# Fitting a helical minibinder to a cold shock domain

How do you cover exposed aromatic rings when charged side chains lie all around them? The rings offer nonpolar surface to bury, but burying a neighbouring charge without a partner is costly. That was the problem posed by this cold shock domain-containing protein from Lachnospiraceae.

The target sequence: MQGTVKNFGKSYGFICGENDKEYFVHYSNLKAGYKRLHSGDYVEFTPEENDKGLIAVNVVPVLTLKMMKDKARKENLYLKPRKDMFGITVWLVVDQNDVIQAGEQEGMSLRELNEYFS

The starting binder, a 65-residue minibinder: MIIEEIEEIMDYLIDLVMKSGSGEAFREFLSLAMEFYDNKDSGDEELFREILDKLKELRRRVKAQ

Folding the sequences together gives this model.
Amino acid sequence: MQGTVKNFGKSYGFICGENDKEYFVHYSNLKAGYKRLHSGDYVEFTPEENDKGLIAVNVVPVLTLKMMKDKARKENLYLKPRKDMFGITVWLVVDQNDVIQAGEQEGMSLRELNEYFS
Amino acid sequence: MIIEEIEEIMDYLIDLVMKSGSGEAFREFLSLAMEFYDNKDSGDEELFREILDKLKELRRRVKAQ
Repeated sequence: MQGTVKNFGKSYGFICGENDKEYFVHYSNLKAGYKRLHSGDYVEFTPEENDKGLIAVNVVPVLTLKMMKDKARKENLYLKPRKDMFGITVWLVVDQNDVIQAGEQEGMSLRELNEYFS
Repeated sequence: MIIEEIEEIMDYLIDLVMKSGSGEAFREFLSLAMEFYDNKDSGDEELFREILDKLKELRRRVKAQ
């Protein structure tokens, strides 16, 4: 299952899954080499439902800000962070003169950026 | 600073709740955490006080085990 990281604190956070359900994620459930997530990260995870609730395991980032920054740089474009109405990080696409090219109204997710630069 | 106090208590509690093995304590923690983060930017001070009180009660119960 895929989803967007809503928030991640020191040790845990929540993922908004593609099914619109929220999944708890603890840092111990990230795949090896990852210690934390960031708001707006696009992740893949295995959903678990048990007597403790909805839990995300085997979590790995799929789309990251670094990937989108690298794509934007190739086109002389830059990403500016914003927060959406739920507090999730989204981005504006601007040019060298700080002129907004995309995302002016609501900002863009990493998925939308990936499509924009495709 | 009620938001900061809530965050501090939750950071303290998550490891204890997970170690306790209590599914009930874990579900209560998750419910409170989800409600808090869904409303963190709302400015609803009454809601935050209710969440904080419930977190303090959960802390007492988990520590008593």

On the target, the strands displayed Y12, F14, F24, H26 and I55, along with K6, N7 and E22, while loops supplied K10, S11, D51 and K52. The binder faced them with two helices. Every structure and binding effect here was computed, and none was measured.

In each trial, a script made a pair of substitutions in the working design, the best one so far. Substitutions always refer to the binder.

## Trial 1: M10Y and F29L

We began at target Y12, which binder M10, in the first helix, grazed and F29, in the second, rested against. With M10Y and F29L, predicted affinity worsened. The variant could not be placed reliably, and we kept the starting design. Losing ring-to-ring packing may have mattered, as may the bulkier tyrosine.

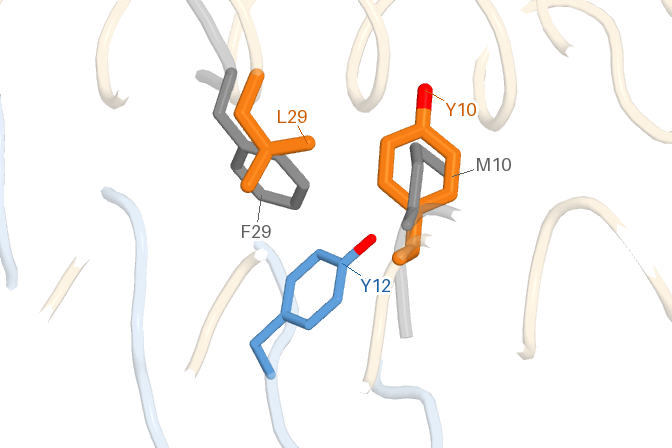
M10Y and F29L beside target Y12, with old side chains gray, new ones orange and target residues blue. Throughout, dashed lines are the polar contacts of just the one model drawn; only those that persist from model to model count as bonds in the text.

## Trial 2: D11I and F26D

Binder D11 brushed target K10 and Y12, while F26 lay against target F24, K52 and I55. Upon D11I and F26D, the complex was predicted to form far less readily, and the pair was dropped. Its position was uncertain, but a short carboxylate would plausibly replace that nonpolar contact poorly.

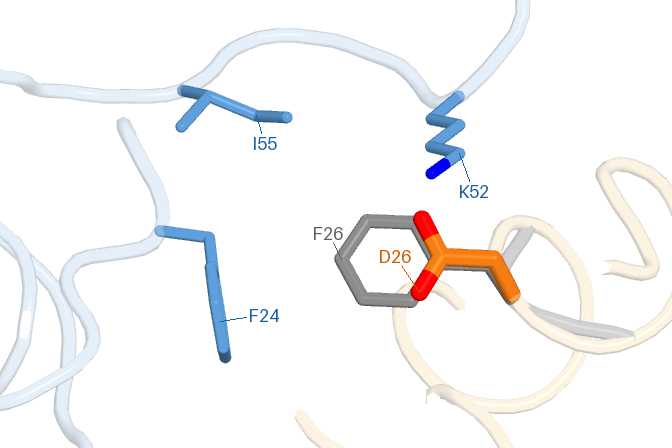
F26D near target F24, K52 and I55, with the variant laid onto the earlier design's pose.

## Trial 3: F26R and D38N

Here F26 changed along with binder D38, which formed a salt bridge with target K6 but also sat near the like-charged E22. F26R and D38N left a weaker predicted binder, which we set aside. No dependable arrangement emerged; arginine may have been repelled by target K52, and asparagine could not keep the salt bridge.

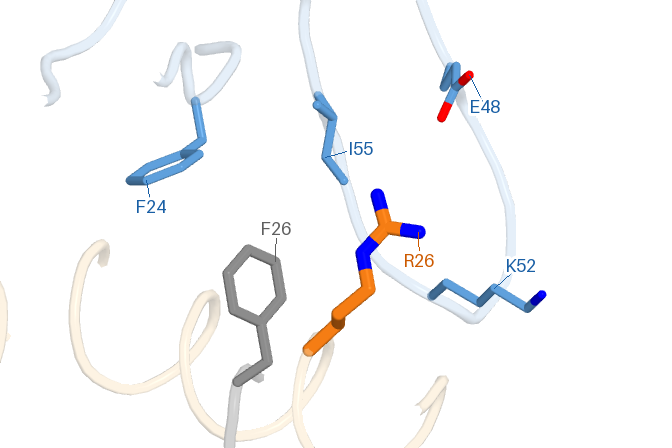
F26R near target F24, E48, K52 and I55.

## Trial 4: M18R and R27M

Binder M18, in the first helix, leaned on target H26. R27, in the second, touched target D51 and K52 and hydrogen-bonded to the D51 backbone. As a result of M18R and R27M, predicted affinity was lost, and neither was kept. The modelled geometry was doubtful, though methionine cannot donate arginine's side-chain hydrogen bond.

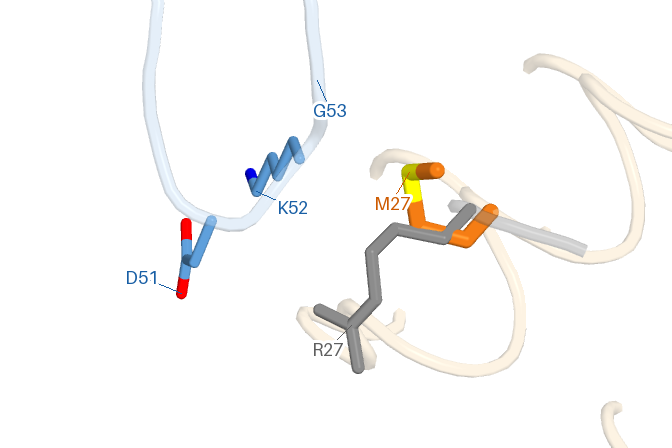
R27M beside target D51, K52 and G53.

## Trial 5: M18R and F26M

Next came binder M18, on target H26, and F26, on target F24, K52 and I55. With M18R and F26M swapped in, predicted binding was about the same, so the working design stood. R18 kept the H26 contact and hydrogen-bonded to target S28; M26 retained F24 and K52 but not I55. Arginine's acceptability here pointed suspicion toward R27M in the previous trial.

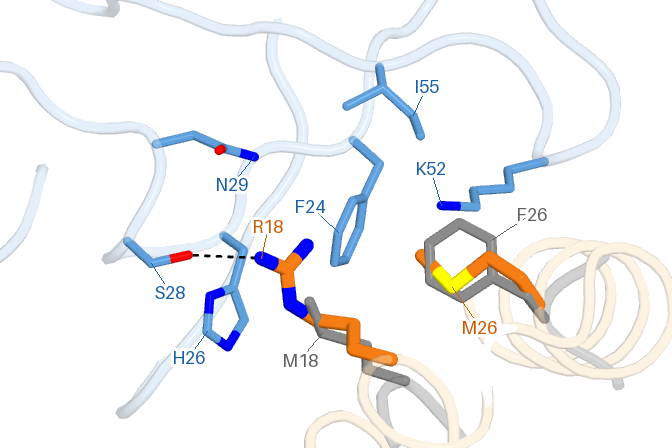
F26M and M18R among target F24, H26, S28, N29, K52 and I55.

## Trial 6: D11K and I14W

In the binder's first helix, D11 skimmed target K10 and Y12, and I14 nestled against Y12 and F24. After D11K and I14W, computed affinity worsened, and we discarded both. Without a trustworthy placement, I could only suggest that tryptophan crowded the rings or that lysine repelled target K10.

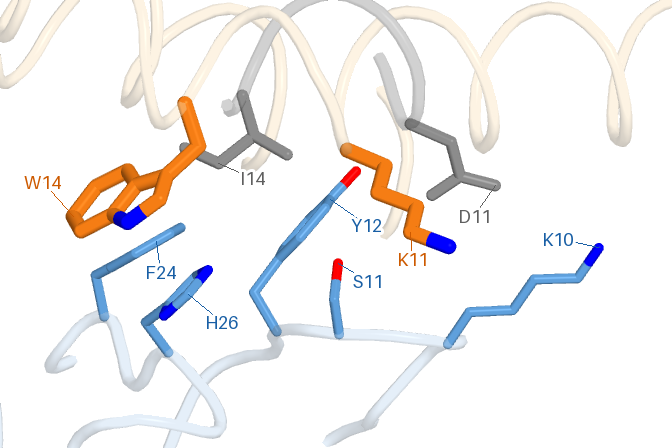
I14W and D11K near target K10, S11, Y12, F24 and H26.

## Trial 7: F26M and R27W

These binder neighbours both touched target K52, with F26 also reaching F24 and I55, and R27 holding the D51 backbone. Upon F26M and R27W, the complex was expected to form less readily, and the working design stayed. The docking was unresolved. Since F26M had been tolerated in another pairing, replacing the flexible arginine with a bulky ring seemed the likelier cause.

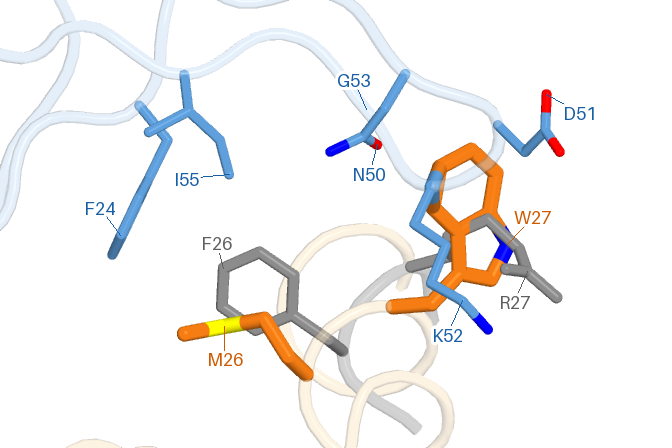
R27W and F26M near target F24, N50, D51, K52, G53 and I55.

## Trial 8: D11V and D38Y

Two binder aspartates changed: D11, at the edge of target K10 and Y12, and D38, paired with target K6. D11V and D38Y left the binder weaker in prediction and were rejected. No clear binding mode appeared, although removing negative charge near target lysines might have contributed.

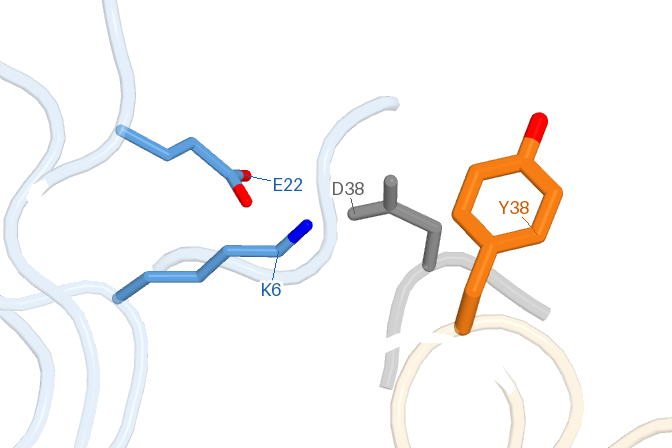
D38Y beside target K6 and E22.

## Trial 9: M18L and D38G

Binder M18 covered target H26, and D38 sat by target K6 and E22. With M18L and D38G, predicted affinity was essentially neither gained nor lost, so we carried neither forward. Leucine still covered H26, while glycine made no lasting contact. The K6 salt bridge thus looked dispensable, perhaps because repulsion from E22 offset it.

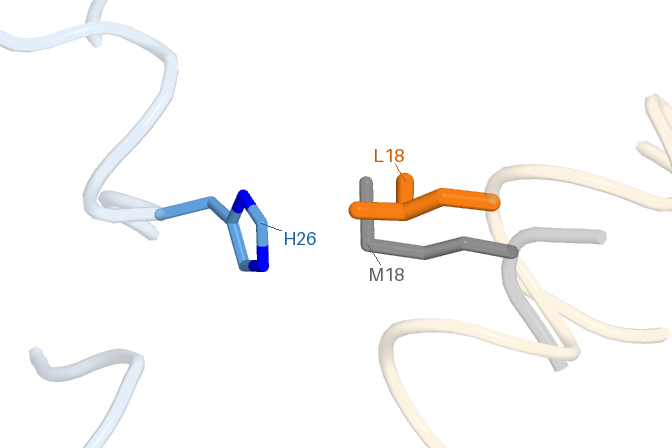
M18L against target H26.

## Trial 10: I14V and M34K

Binder I14 touched target Y12 and F24, and M34, in the second helix, lay on target F14. Swapping in I14V and M34K gave a stronger predicted binder, our new working design. V14 kept both rings and added target H26, while binder M18 gained F24. K34 formed a salt bridge with target E22, despite nearby K6. Closer seating, charge pairing or both could explain the gain.

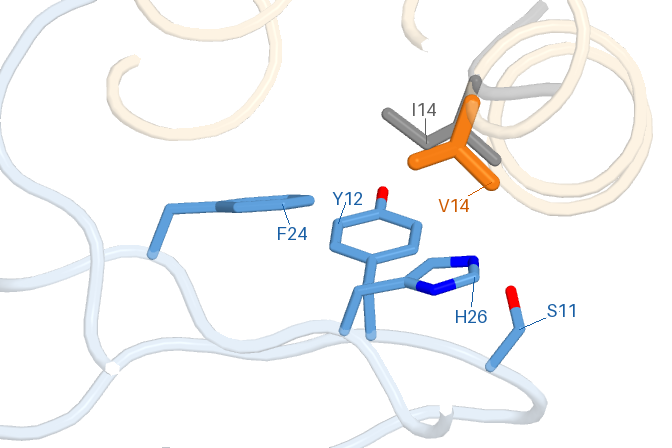
I14V among target S11, Y12, F24 and H26.

## Trial 11: L30I and Y37S

Along the binder's second helix, L30 now contacted target F14 and F24, and Y37 spanned target N7, Y12 and F14. With L30I and Y37S, predicted affinity improved, and both were adopted.

I30 kept the same partners, S37 hydrogen-bonded to N7, and binder D11 bonded to the target S11 backbone. Binder K34 exchanged its salt bridge for packing against target F14 and E22, while M18 lost F24. Perhaps the smaller serine let the helix settle differently, but neither substitution was tested alone.

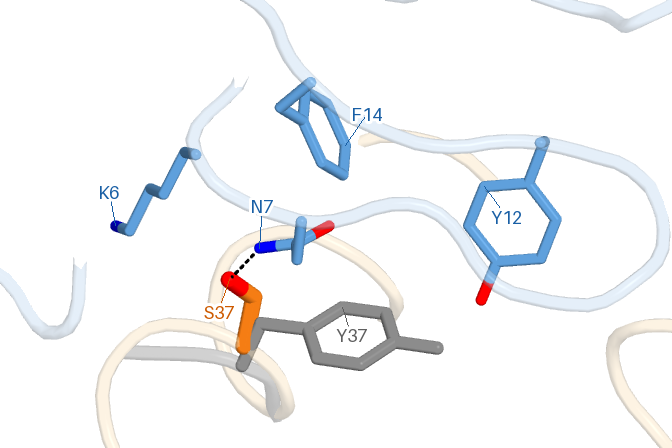
Y37S near target K6, N7, Y12 and F14.

## Trial 12: G23A and F26E

Binder G23 scarcely reached target K52, while F26 still met F24, K52 and I55. Upon G23A and F26E, the modelled complex formed more readily, and this became the working design.

Both new side chains contacted K52, E26 through a salt bridge. Binder I30 picked up target I55 and M18 regained F24, though some contacts went, including the S11 hydrogen bond. Glutamate's extra reach might explain the contrast with aspartate, but the accompanying changes differed, and alanine also favors helices.

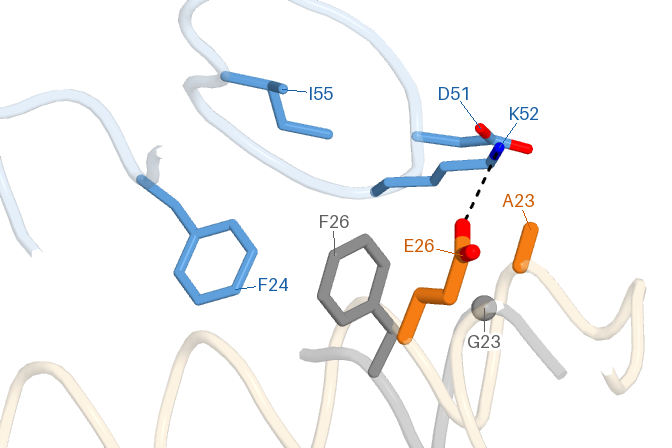
F26E and G23A near target F24, D51, K52 and I55.

## Trial 13: E26M and S37T

Binder E26 paired with target K52, and S37 bonded to target N7 while touching F14. E26M and S37T left an about equally good predicted binder and were not retained. M26 contacted target F24 and K52, whereas T37 only grazed K6, N7 and F14. Added nonpolar packing may have compensated for the lost polar interactions.

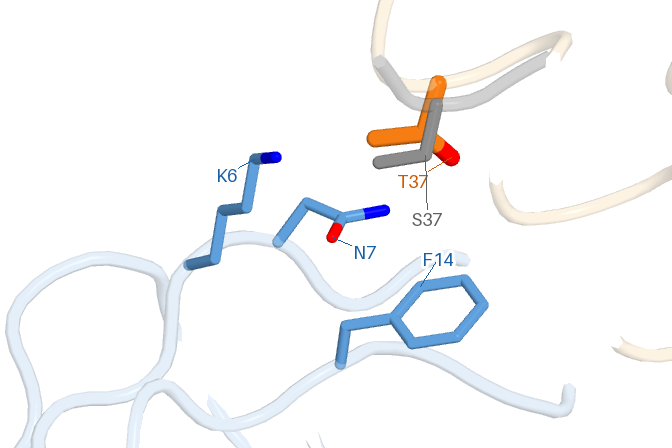
S37T near target K6, N7 and F14.

## Trial 14: V14M and R27Y

Binder V14 now sat against target Y12 and H26, and R27 still held the target D51 backbone beside K52. As a result of V14M and R27Y, much predicted affinity was lost, and we dropped the pair.

Y27 touched K52 without the hydrogen bond, and M14 traded Y12 for F24. Binder D15 lost its hydrogen bond to H26, and M18 lost F24 and H26. The longer methionine may have displaced the first helix.

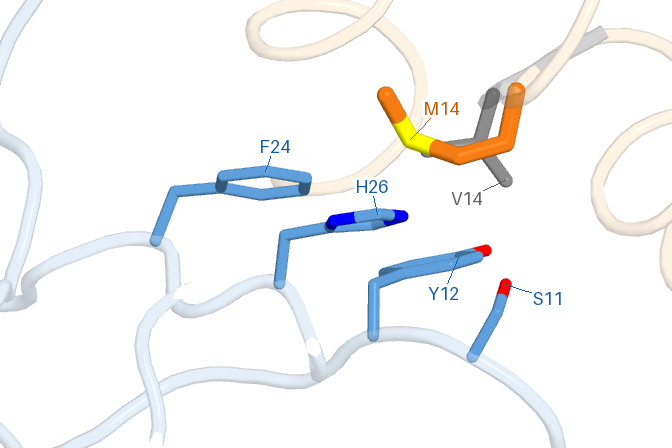
V14M among target S11, Y12, F24 and H26.

## Trial 15: V14I and R27Q

The same binder positions changed again: V14, on target Y12 and H26, and R27, on D51 and K52. With V14I and R27Q swapped in, the binder ended up weaker in prediction, so the working design remained. I14 kept only H26, Q27 missed the backbone hydrogen bond, and binder M18 lost target F24. Extra bulk, shorter reach or both could have been responsible.

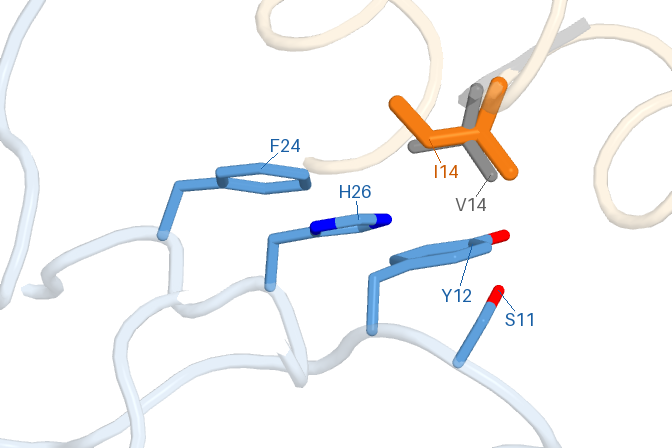
V14I among target S11, Y12, F24 and H26.

## Trial 16: R27E and I30A

Binder R27 gripped the target's D51 backbone, and I30 covered target F24 and I55. After R27E and I30A, predicted affinity worsened sharply, and both were rejected. No convincing complex emerged. Glutamate would put like charge beside D51, and alanine would probably leave a nonpolar gap.

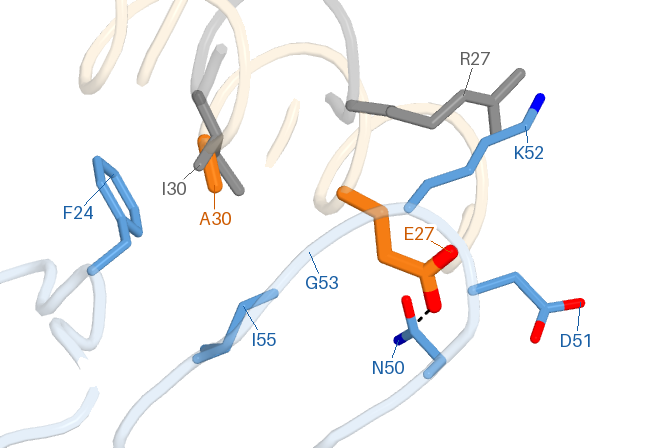
R27E and I30A near target F24, N50, D51, K52, G53 and I55.

## What this target wants from a binder

The best design came from trial 12 and carried I14V, G23A, F26E, L30I, M34K and Y37S. It was predicted to bind far better than the start, with a confidently modelled interface.

Its sequence: MIIEEIEEIMDYLVDLVMKSGSAEAEREFISLAKEFSDNKDSGDEELFREILDKLKELRRRVKAQ

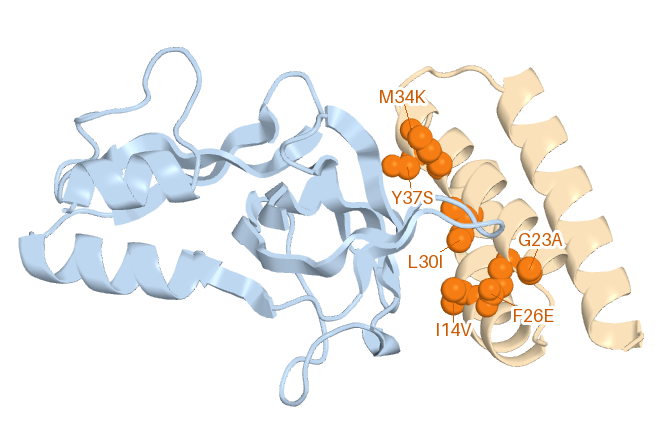
The final complex, with the target pale blue, the binder pale orange and side chains changed from the start as orange spheres.

The predictions favored nonpolar cover for the target's rings: binder M10, V14 and F29 on Y12; M18, F29 and I30 on F24; and A33 on F14. Compact valine suited position 14, while position 18 appeared more permissive.

Around that core, they favored matched polar partners. Binder D15 bonded to target H26 and S37 to N7, while K34 paired with E22 in the final model. Beside target K52, small A23 and either glutamate or methionine at 26 fared well. Binder D38 paired with target K6 but seemed optional.

Above all, they favored keeping binder R27 against the target's D51 backbone, since every variant replacing it fared worse. They also argued against larger residues at 14, aspartate or arginine at 26, and alanine at 30. Because substitutions always came in pairs, each of these preferences remained an inference.